The target was the sigma24 specialized sigma subunit of DNA-directed RNA polymerase from Bacillota, or possibly one domain of it.

Target sequence: MQIKDSYYKSTEKLLYNYNMLKVSIENMNAEIRELESESGVTSIDYESEKIAPTNKIGNPTEEVAIKNITSIDLLKKRIEKTQDKIDKMDRAIEKLSESEKQIITMRYIDGKQWFEIAYEANYNERWCKELRKRAIKKLTIGVYGYTALIEHQFIENI

Starting minibinder sequence: SKEELKALMEKILNTEDAEEAMRLMMEFLEKVEDEDLMYELMTKLHKRFAKSKNKPILKAIDKFQDKVIKKMDQQ

Co-folded model of the target and the binder:
């Protein structure tokens, strides 16, 4: 069973960036809280001043609130998309063998060289790379699903 | 059967004679279709013989690894 090279590489990229993608979600949430605080403070002030009819044309406070709502919506969509990929990866990692998890963690999370991985895992480098290949294939299918497969070629040969 | 293959895997892991190991390894390759069993056996062999000084069996394991990888690539 073969997977498309572009999806294999996308899976590797996701693994290499796994922890920093989690950090980006934390930062986007912090940015949302900042924007909400601005809108909340601005909205409170605007409603307090609503007795004065100033919002007919070119109300800068209302324009800032609308811009912040649009920005928050965009950030929430980015968080959801990023979190969805992380969740899919987490579920896929749970299905790996212990040896596969070990190789993936050492290579992509800890950033170890193949000679270090082989020494610590007690495999030769060639078998470590086969375990990595098998693990990435499983993770790719788990994260991206059926579309990552070279379907027509594989199915026709069965 | 899977039970027969598991028993064969245990024989392979407990054999230190390279000619007998290779014979059992070839029998395993002839019977096995499950990639999970191939990976399991190969991984266990590497762990079992990681610190071994038995050069003939290490050579047999290397040849077996080549054949396992080739079979998995054809499936």
């Amino acid at each position: 069973m073969q997977i498309k090279d572009s999806y294999y590489k996308s899976t590797e990229k996701l693994l290499y960036n796994y922890n920093m993608l989690k950090v980006s979600i934390e930062n986007m949430n912090a940015e949302i809280r900042e924007l909400e605080s601005e809108s909340g403070v601005t909205s409170i002030d605007y409603e307090s001043e609503k007795i004065a009819p100033t919002n007919k044309i070119g109300n800068p406070t209302e324009e800032v609130a609308i811009k912040n709502i649009t920005s928050i919506d965009l950030l929430k969509k980015r968080i959801e998309k990023t979190q969805d990929k992380i969740d899919k990866m987490d579920r896929a990692i749970e299905k790996l063998s212990e040896s596969e998890k070990q190789i993936i963690t050492m290579r992509y999370i800890d950033g170890k060289q193949w000679f270090e991985i082989a020494y610590e895992a007690n495999y030769n480098e060639r078998w470590c790379k086969e375990l990595r290949k098998r693990a990435i294939k499983k993770l790719t299918i788990g994260v991206y699903g059926y579309t990552a497969l070279i379907e027509h070629q594989f199915i026709e040969n069965i | 059967s899977k039970e027969e293959l598991k028993a064969l895997m245990e024989k392979i892991l407990n054999t230190e004679d390279a000619e007998e190991a290779m014979r059992l390894m070839m029998e395993f390759l002839e019977k096995v279709e499950d990639e999970d069993l191939m990976y399991e056996l190969m991984t266990k062999l590497h762990k079992r013989f990681a610190k071994s000084k038995n050069k003939p069996i290490l050579k047999a394991i290397d040849k077996f690894q080549d054949k396992v990888i080739k079979k998995m690539d054809q499936q």

Every complex described here was modelled, and every binding outcome is a prediction drawn from those models rather than a measurement.

The first variant carried Q65E in helix 4 of the binder, where Q65 had rested against the target's W127. The mutation was predicted to leave binding about as it was. E65 kept that contact, hydrogen-bonded to target N124 and formed a salt bridge with target R126. The cost of taking a carboxylate out of water may have offset these gains. The starting design remained the running best.

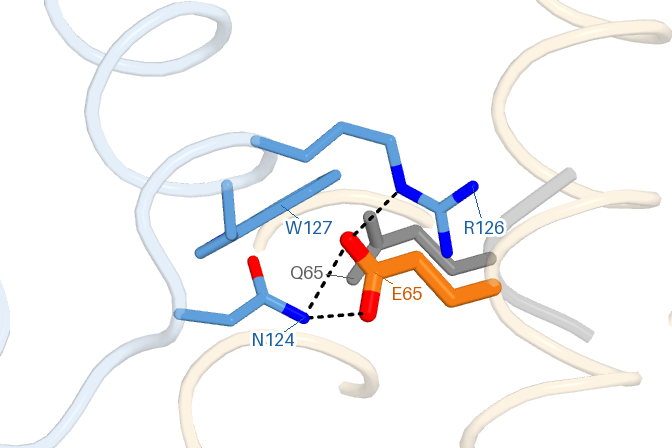
Q65E beside target N124, R126 and W127, with the old side chain in gray, the new one in orange and target residues in blue. Throughout, dashed lines are the polar contacts of just the one model drawn; the text counts only contacts that most of the models share.

D66A changed the next residue in helix 4, an aspartate salt-bridged to target R126. The computed result was essentially no change in binding. A66 made no lasting contact with the target, suggesting that the bridge contributed little in this design. The mutation was not kept.

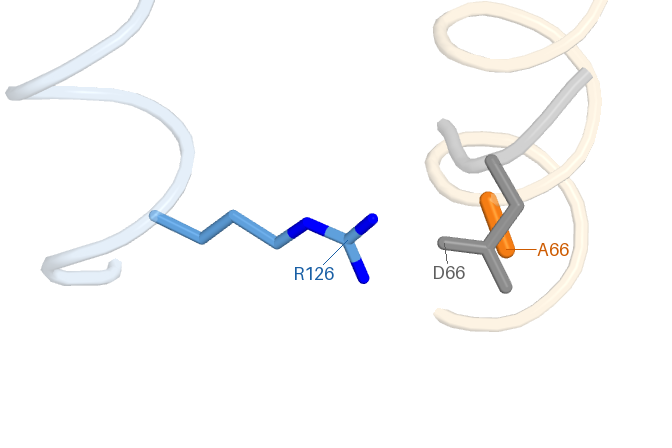
D66A, shown with target R126.

L37M lay in binder helix 3, at a leucine with no persistent target contact. In the model, it left binding much as before. The methionine did not engage the target either, consistent with a conservative exchange outside the interface. The running best was unchanged.

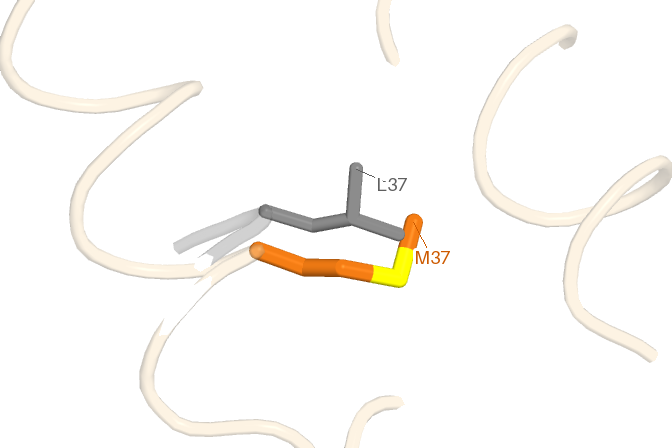
L37M, with no target residue near enough to be drawn.

H46F replaced a helix 3 histidine that lay against target Y123 and W127. When introduced into the binder, it improved predicted binding. F46 touched both aromatic residues and also reached target N124. A slightly larger, wholly nonpolar ring probably fitted this surface better, with no ring nitrogens needing hydrogen-bond partners. The H46F design became the running best.

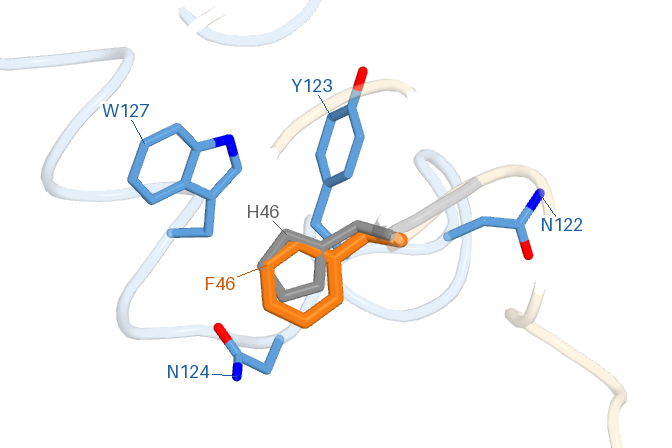
H46F among target N122, Y123, N124 and W127.

On that background, I69R changed a helix 4 isoleucine nestled against target R126, W127 and E130. Predicted affinity went down. R69 only grazed E130, and the binder's M72 lost contact with W127. Although arginine could in principle pair with E130, the site appeared to prefer compact nonpolar packing, and a positive charge near R126 may have added to the cost. I69 stayed.

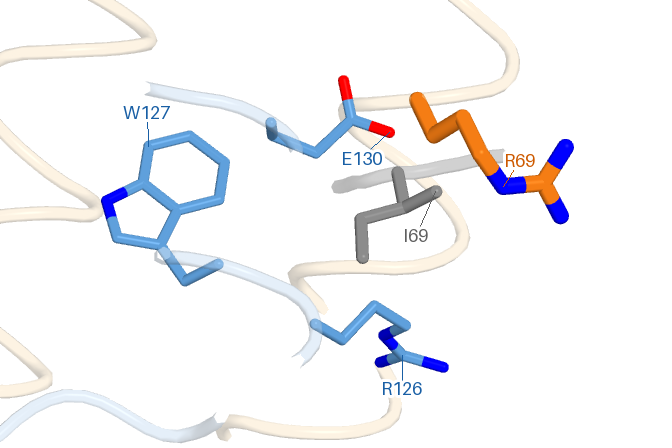
I69R with target R126, W127 and E130.

T43N altered a helix 3 threonine that touched target Y123 and hydrogen-bonded to target W127. Given this mutation, the model expected improved binding. N43 preserved both interactions and added a hydrogen bond to target S99. An amide can both donate and accept hydrogen bonds, and this one seemed to have the reach to link S99 and W127. The running best now carried H46F and T43N.

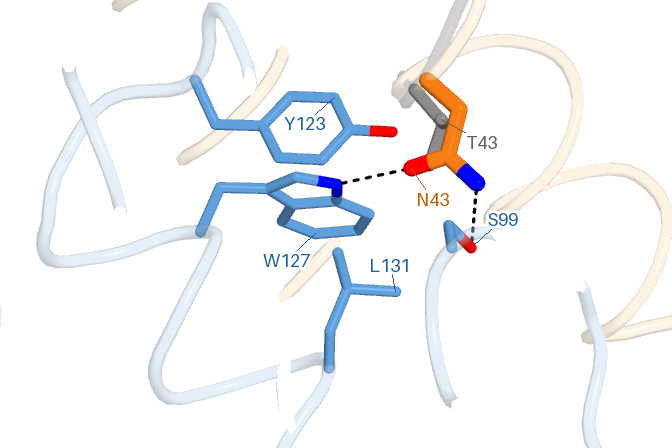
T43N with target S99, Y123, W127 and L131.

D66A was then tried on this double mutant, in which binder D66 still paired with target R126. The prediction was weaker binding. A66 merely brushed R126, and the loss of the charge pair was the likely cause. The contacts did not explain why the same mutation had been tolerated in the starting design, but its effect evidently depended on the background. D66 was retained.

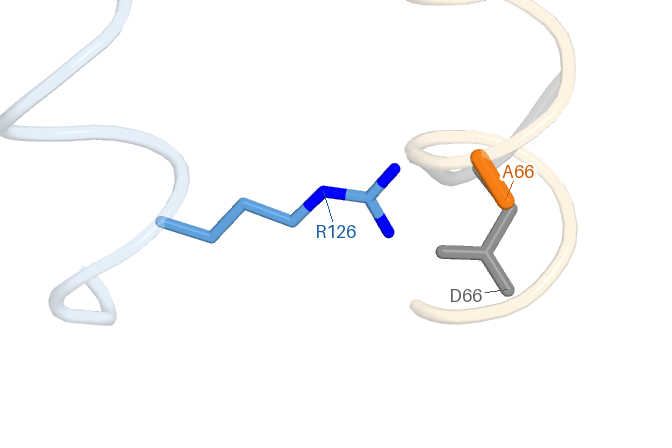
D66A in the double mutant, beside target R126.

D62E lengthened a helix 4 aspartate that made only glancing contact with target N124. The modelled result was no appreciable change in binding. E62 found no stable partner on the target, so this position was probably too peripheral for an extra methylene to matter. The mutation was not carried forward.

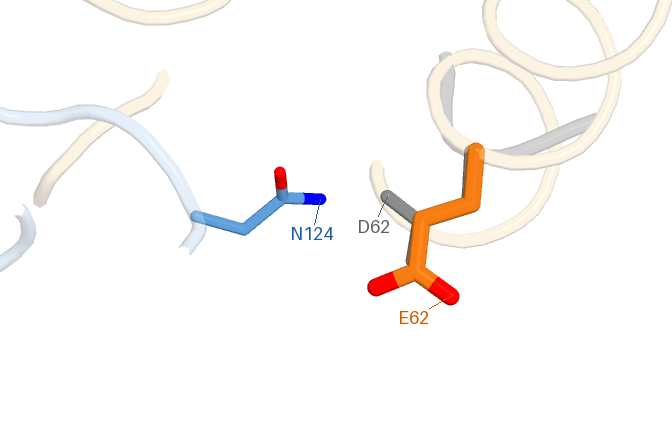
D62E near target N124.

F46N exchanged the binder phenylalanine that lay across target Y123, N124 and W127. It reduced predicted binding. N46 still touched Y123 and hydrogen-bonded to N124, including its backbone, but neither it nor binder I69 contacted W127. The new hydrogen bonds apparently could not make up for the loss of a ring against the tryptophan. The running best kept F46.

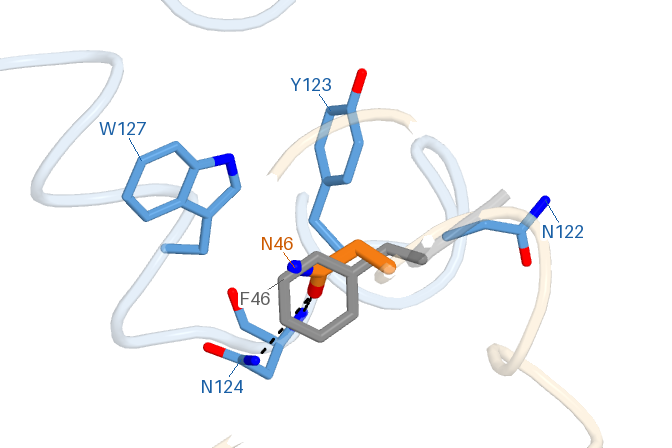
F46N with target N122, Y123, N124 and W127.

F46S put serine in place of the same ring, again opposite target Y123, N124 and W127. In the model, it severely impaired binding. S46 reached only Y123, while binder V68 gained a contact with W127 and binder M72 lost one. Serine probably left much of the aromatic patch uncovered, without the partial compensation of asparagine's hydrogen bonds. The variant was dropped.

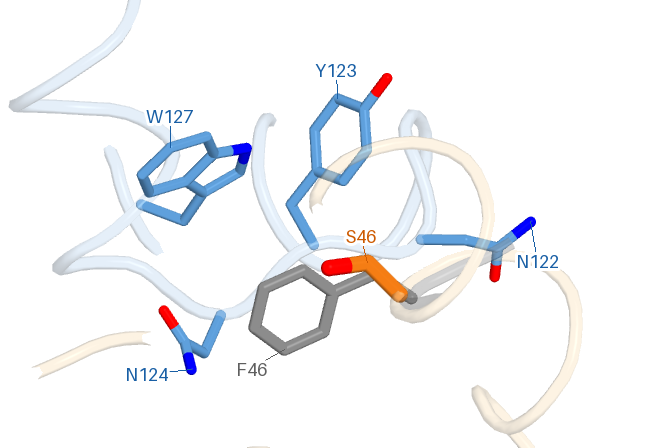
F46S with target N122, Y123, N124 and W127.

N43D changed the binder amide that hydrogen-bonded to target S99 and W127 and leaned on target Y123. Under this mutation, computed affinity fell. D43 bonded to S99 and Y123 but no longer to W127, and a salt bridge between binder E35 and target R134 disappeared. Since the two side chains are almost the same size, the added charge and altered hydrogen bonding were the likely causes. N43 stayed.

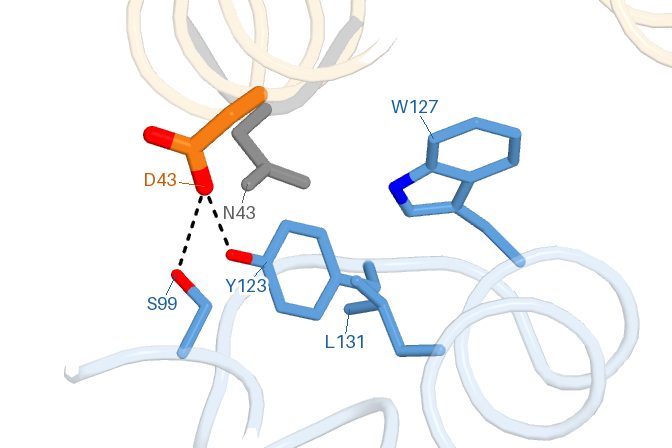
N43D with target S99, Y123, W127 and L131.

I69N placed an amide where the binder's isoleucine met target R126, W127 and E130. The model expected greatly diminished binding. It produced no reliable bound arrangement, so new contacts could not be assigned. As with arginine, a polar group may have been a poor substitute for the branched hydrocarbon. The running best was unchanged.

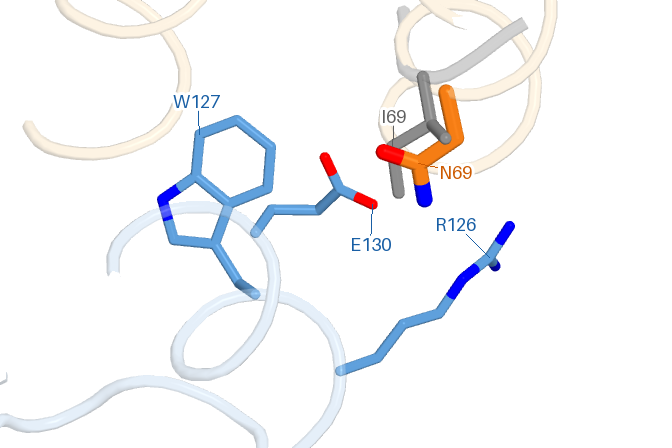
I69N laid onto the earlier design's pose, with target R126, W127 and E130.

N43Q added a methylene to the binder asparagine that linked target S99 and W127 alongside Y123. This was predicted to weaken binding. Q43 still touched Y123 but hydrogen-bonded to the backbone of target A121 instead, and the binder shifted. Binder D36 and Y39 lost target R134, and binder K47 lost Y123. In the new position, Y39 met target S97, while binder E35 paired with target K138 but approached the like-charged target E100. The longer amide probably could not fit between asparagine's partners, and it was not kept.

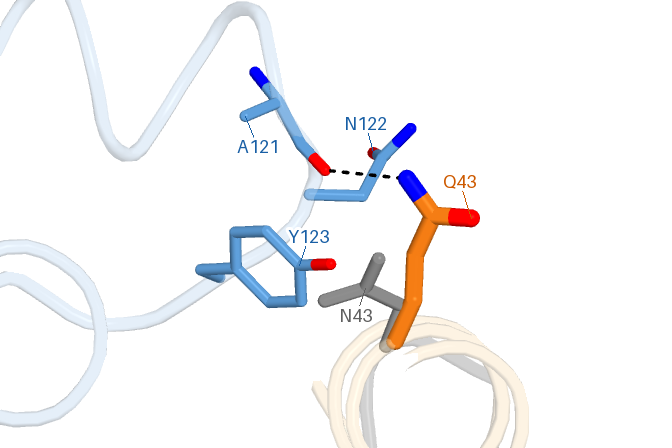
N43Q with target A121, N122 and Y123, the old binder laid onto the new pose.

M72E replaced a helix 4 methionine that rested on target W127. Predicted binding came out about the same. E72 only skimmed target E130, and W127 gained contact with binder V68 while losing it with binder I69. The methionine seemed dispensable, perhaps because V68 could cover part of the tryptophan. The running best retained M72.

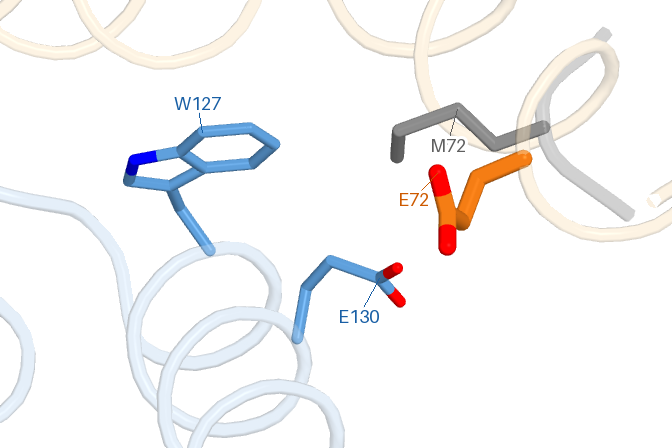
M72E beside target W127 and E130.

M42Y changed another binder methionine touching target W127, this one in helix 3. It sharply reduced predicted binding. The model could not place the variant on the target with confidence, leaving no contacts to interpret. A rigid, bulky ring may not have fitted where the flexible methionine had, although a single substitution could not establish this. M42 stayed.

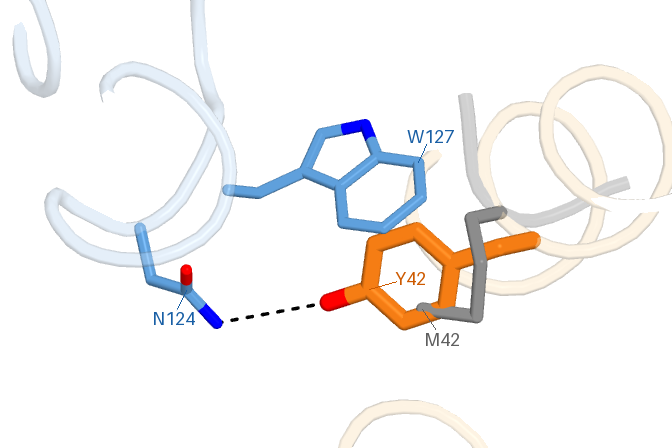
M42Y with target N124 and W127.

M72H returned to the helix 4 methionine that lay against target W127. When introduced, it had no clear effect on modelled binding. H72 settled against target R134, as did binder E35, and binder V68 again met W127. Together with M72E, this suggested a tolerant position whose neighbours could adjust. The mutation was not adopted.

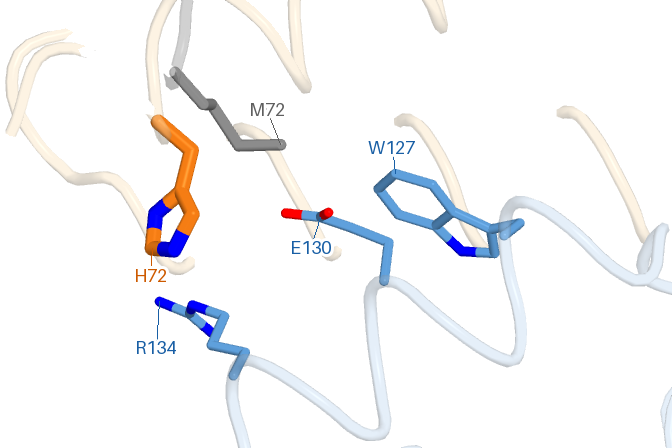
M72H with target W127, E130 and R134.

I69H substituted an imidazole for the binder side chain lying against target R126, W127 and E130. Predicted affinity dropped steeply. H69 hydrogen-bonded to E130 but lost the isoleucine's packing. Binder Q65 gained a hydrogen bond and close contact with R126, while binder M72 came away from W127. As at position 46, new polar interactions seemed unable to replace a close nonpolar fit. I69 was kept.

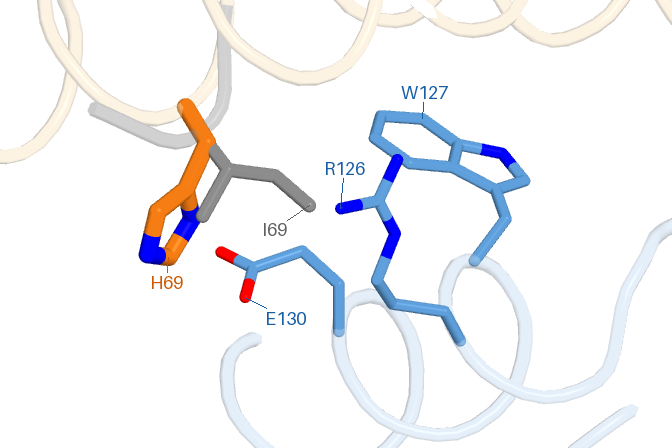
I69H with target R126, W127 and E130.

The best design overall carried H46F and T43N. It was predicted to bind far better than the starting design, and its interface was modelled with confidence.

Final sequence: SKEELKALMEKILNTEDAEEAMRLMMEFLEKVEDEDLMYELMNKLFKRFAKSKNKPILKAIDKFQDKVIKKMDQQ

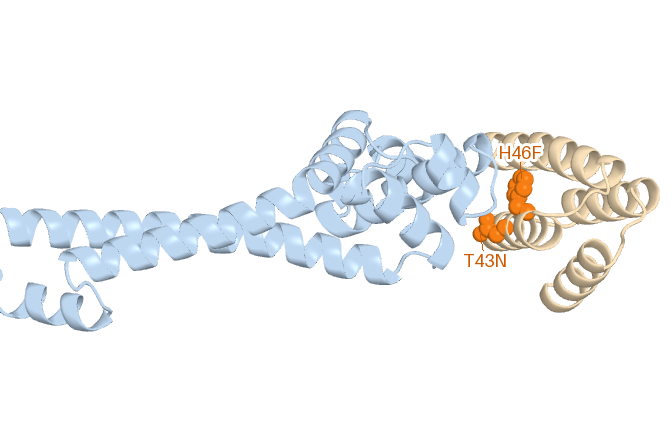
The final complex, with the target in pale blue, the binder in pale orange and the side chains introduced by T43N and H46F as orange spheres.

The predictions favored a binder whose helices 3 and 4 surrounded target W127 and covered the neighbouring Y123. Binder position 46 did best with a nonpolar aromatic ring, position 69 with the branched hydrophobic isoleucine, and position 42 with methionine rather than tyrosine. Position 43 favored asparagine, a short neutral amide able to hydrogen-bond to both target S99 and W127. Around this core, binder D66 was worth keeping opposite target R126 in the improved design. Binder E35 and D36 paired with target R134, and binder Y39 lay against target W127, L131 and R134, though these positions were never mutated.

Binder positions 37, 62, 65 and 72 accepted the substitutions tried without predicted benefit. The changes to avoid, according to the models, were small polar residues at 46, polar or charged residues at 69, tyrosine at 42, and a carboxylate or longer amide at 43. An added hydrogen bond was favored at 43, where the existing contacts survived, but hydrogen bonds gained at the expense of the packing at 46 or 69 were not.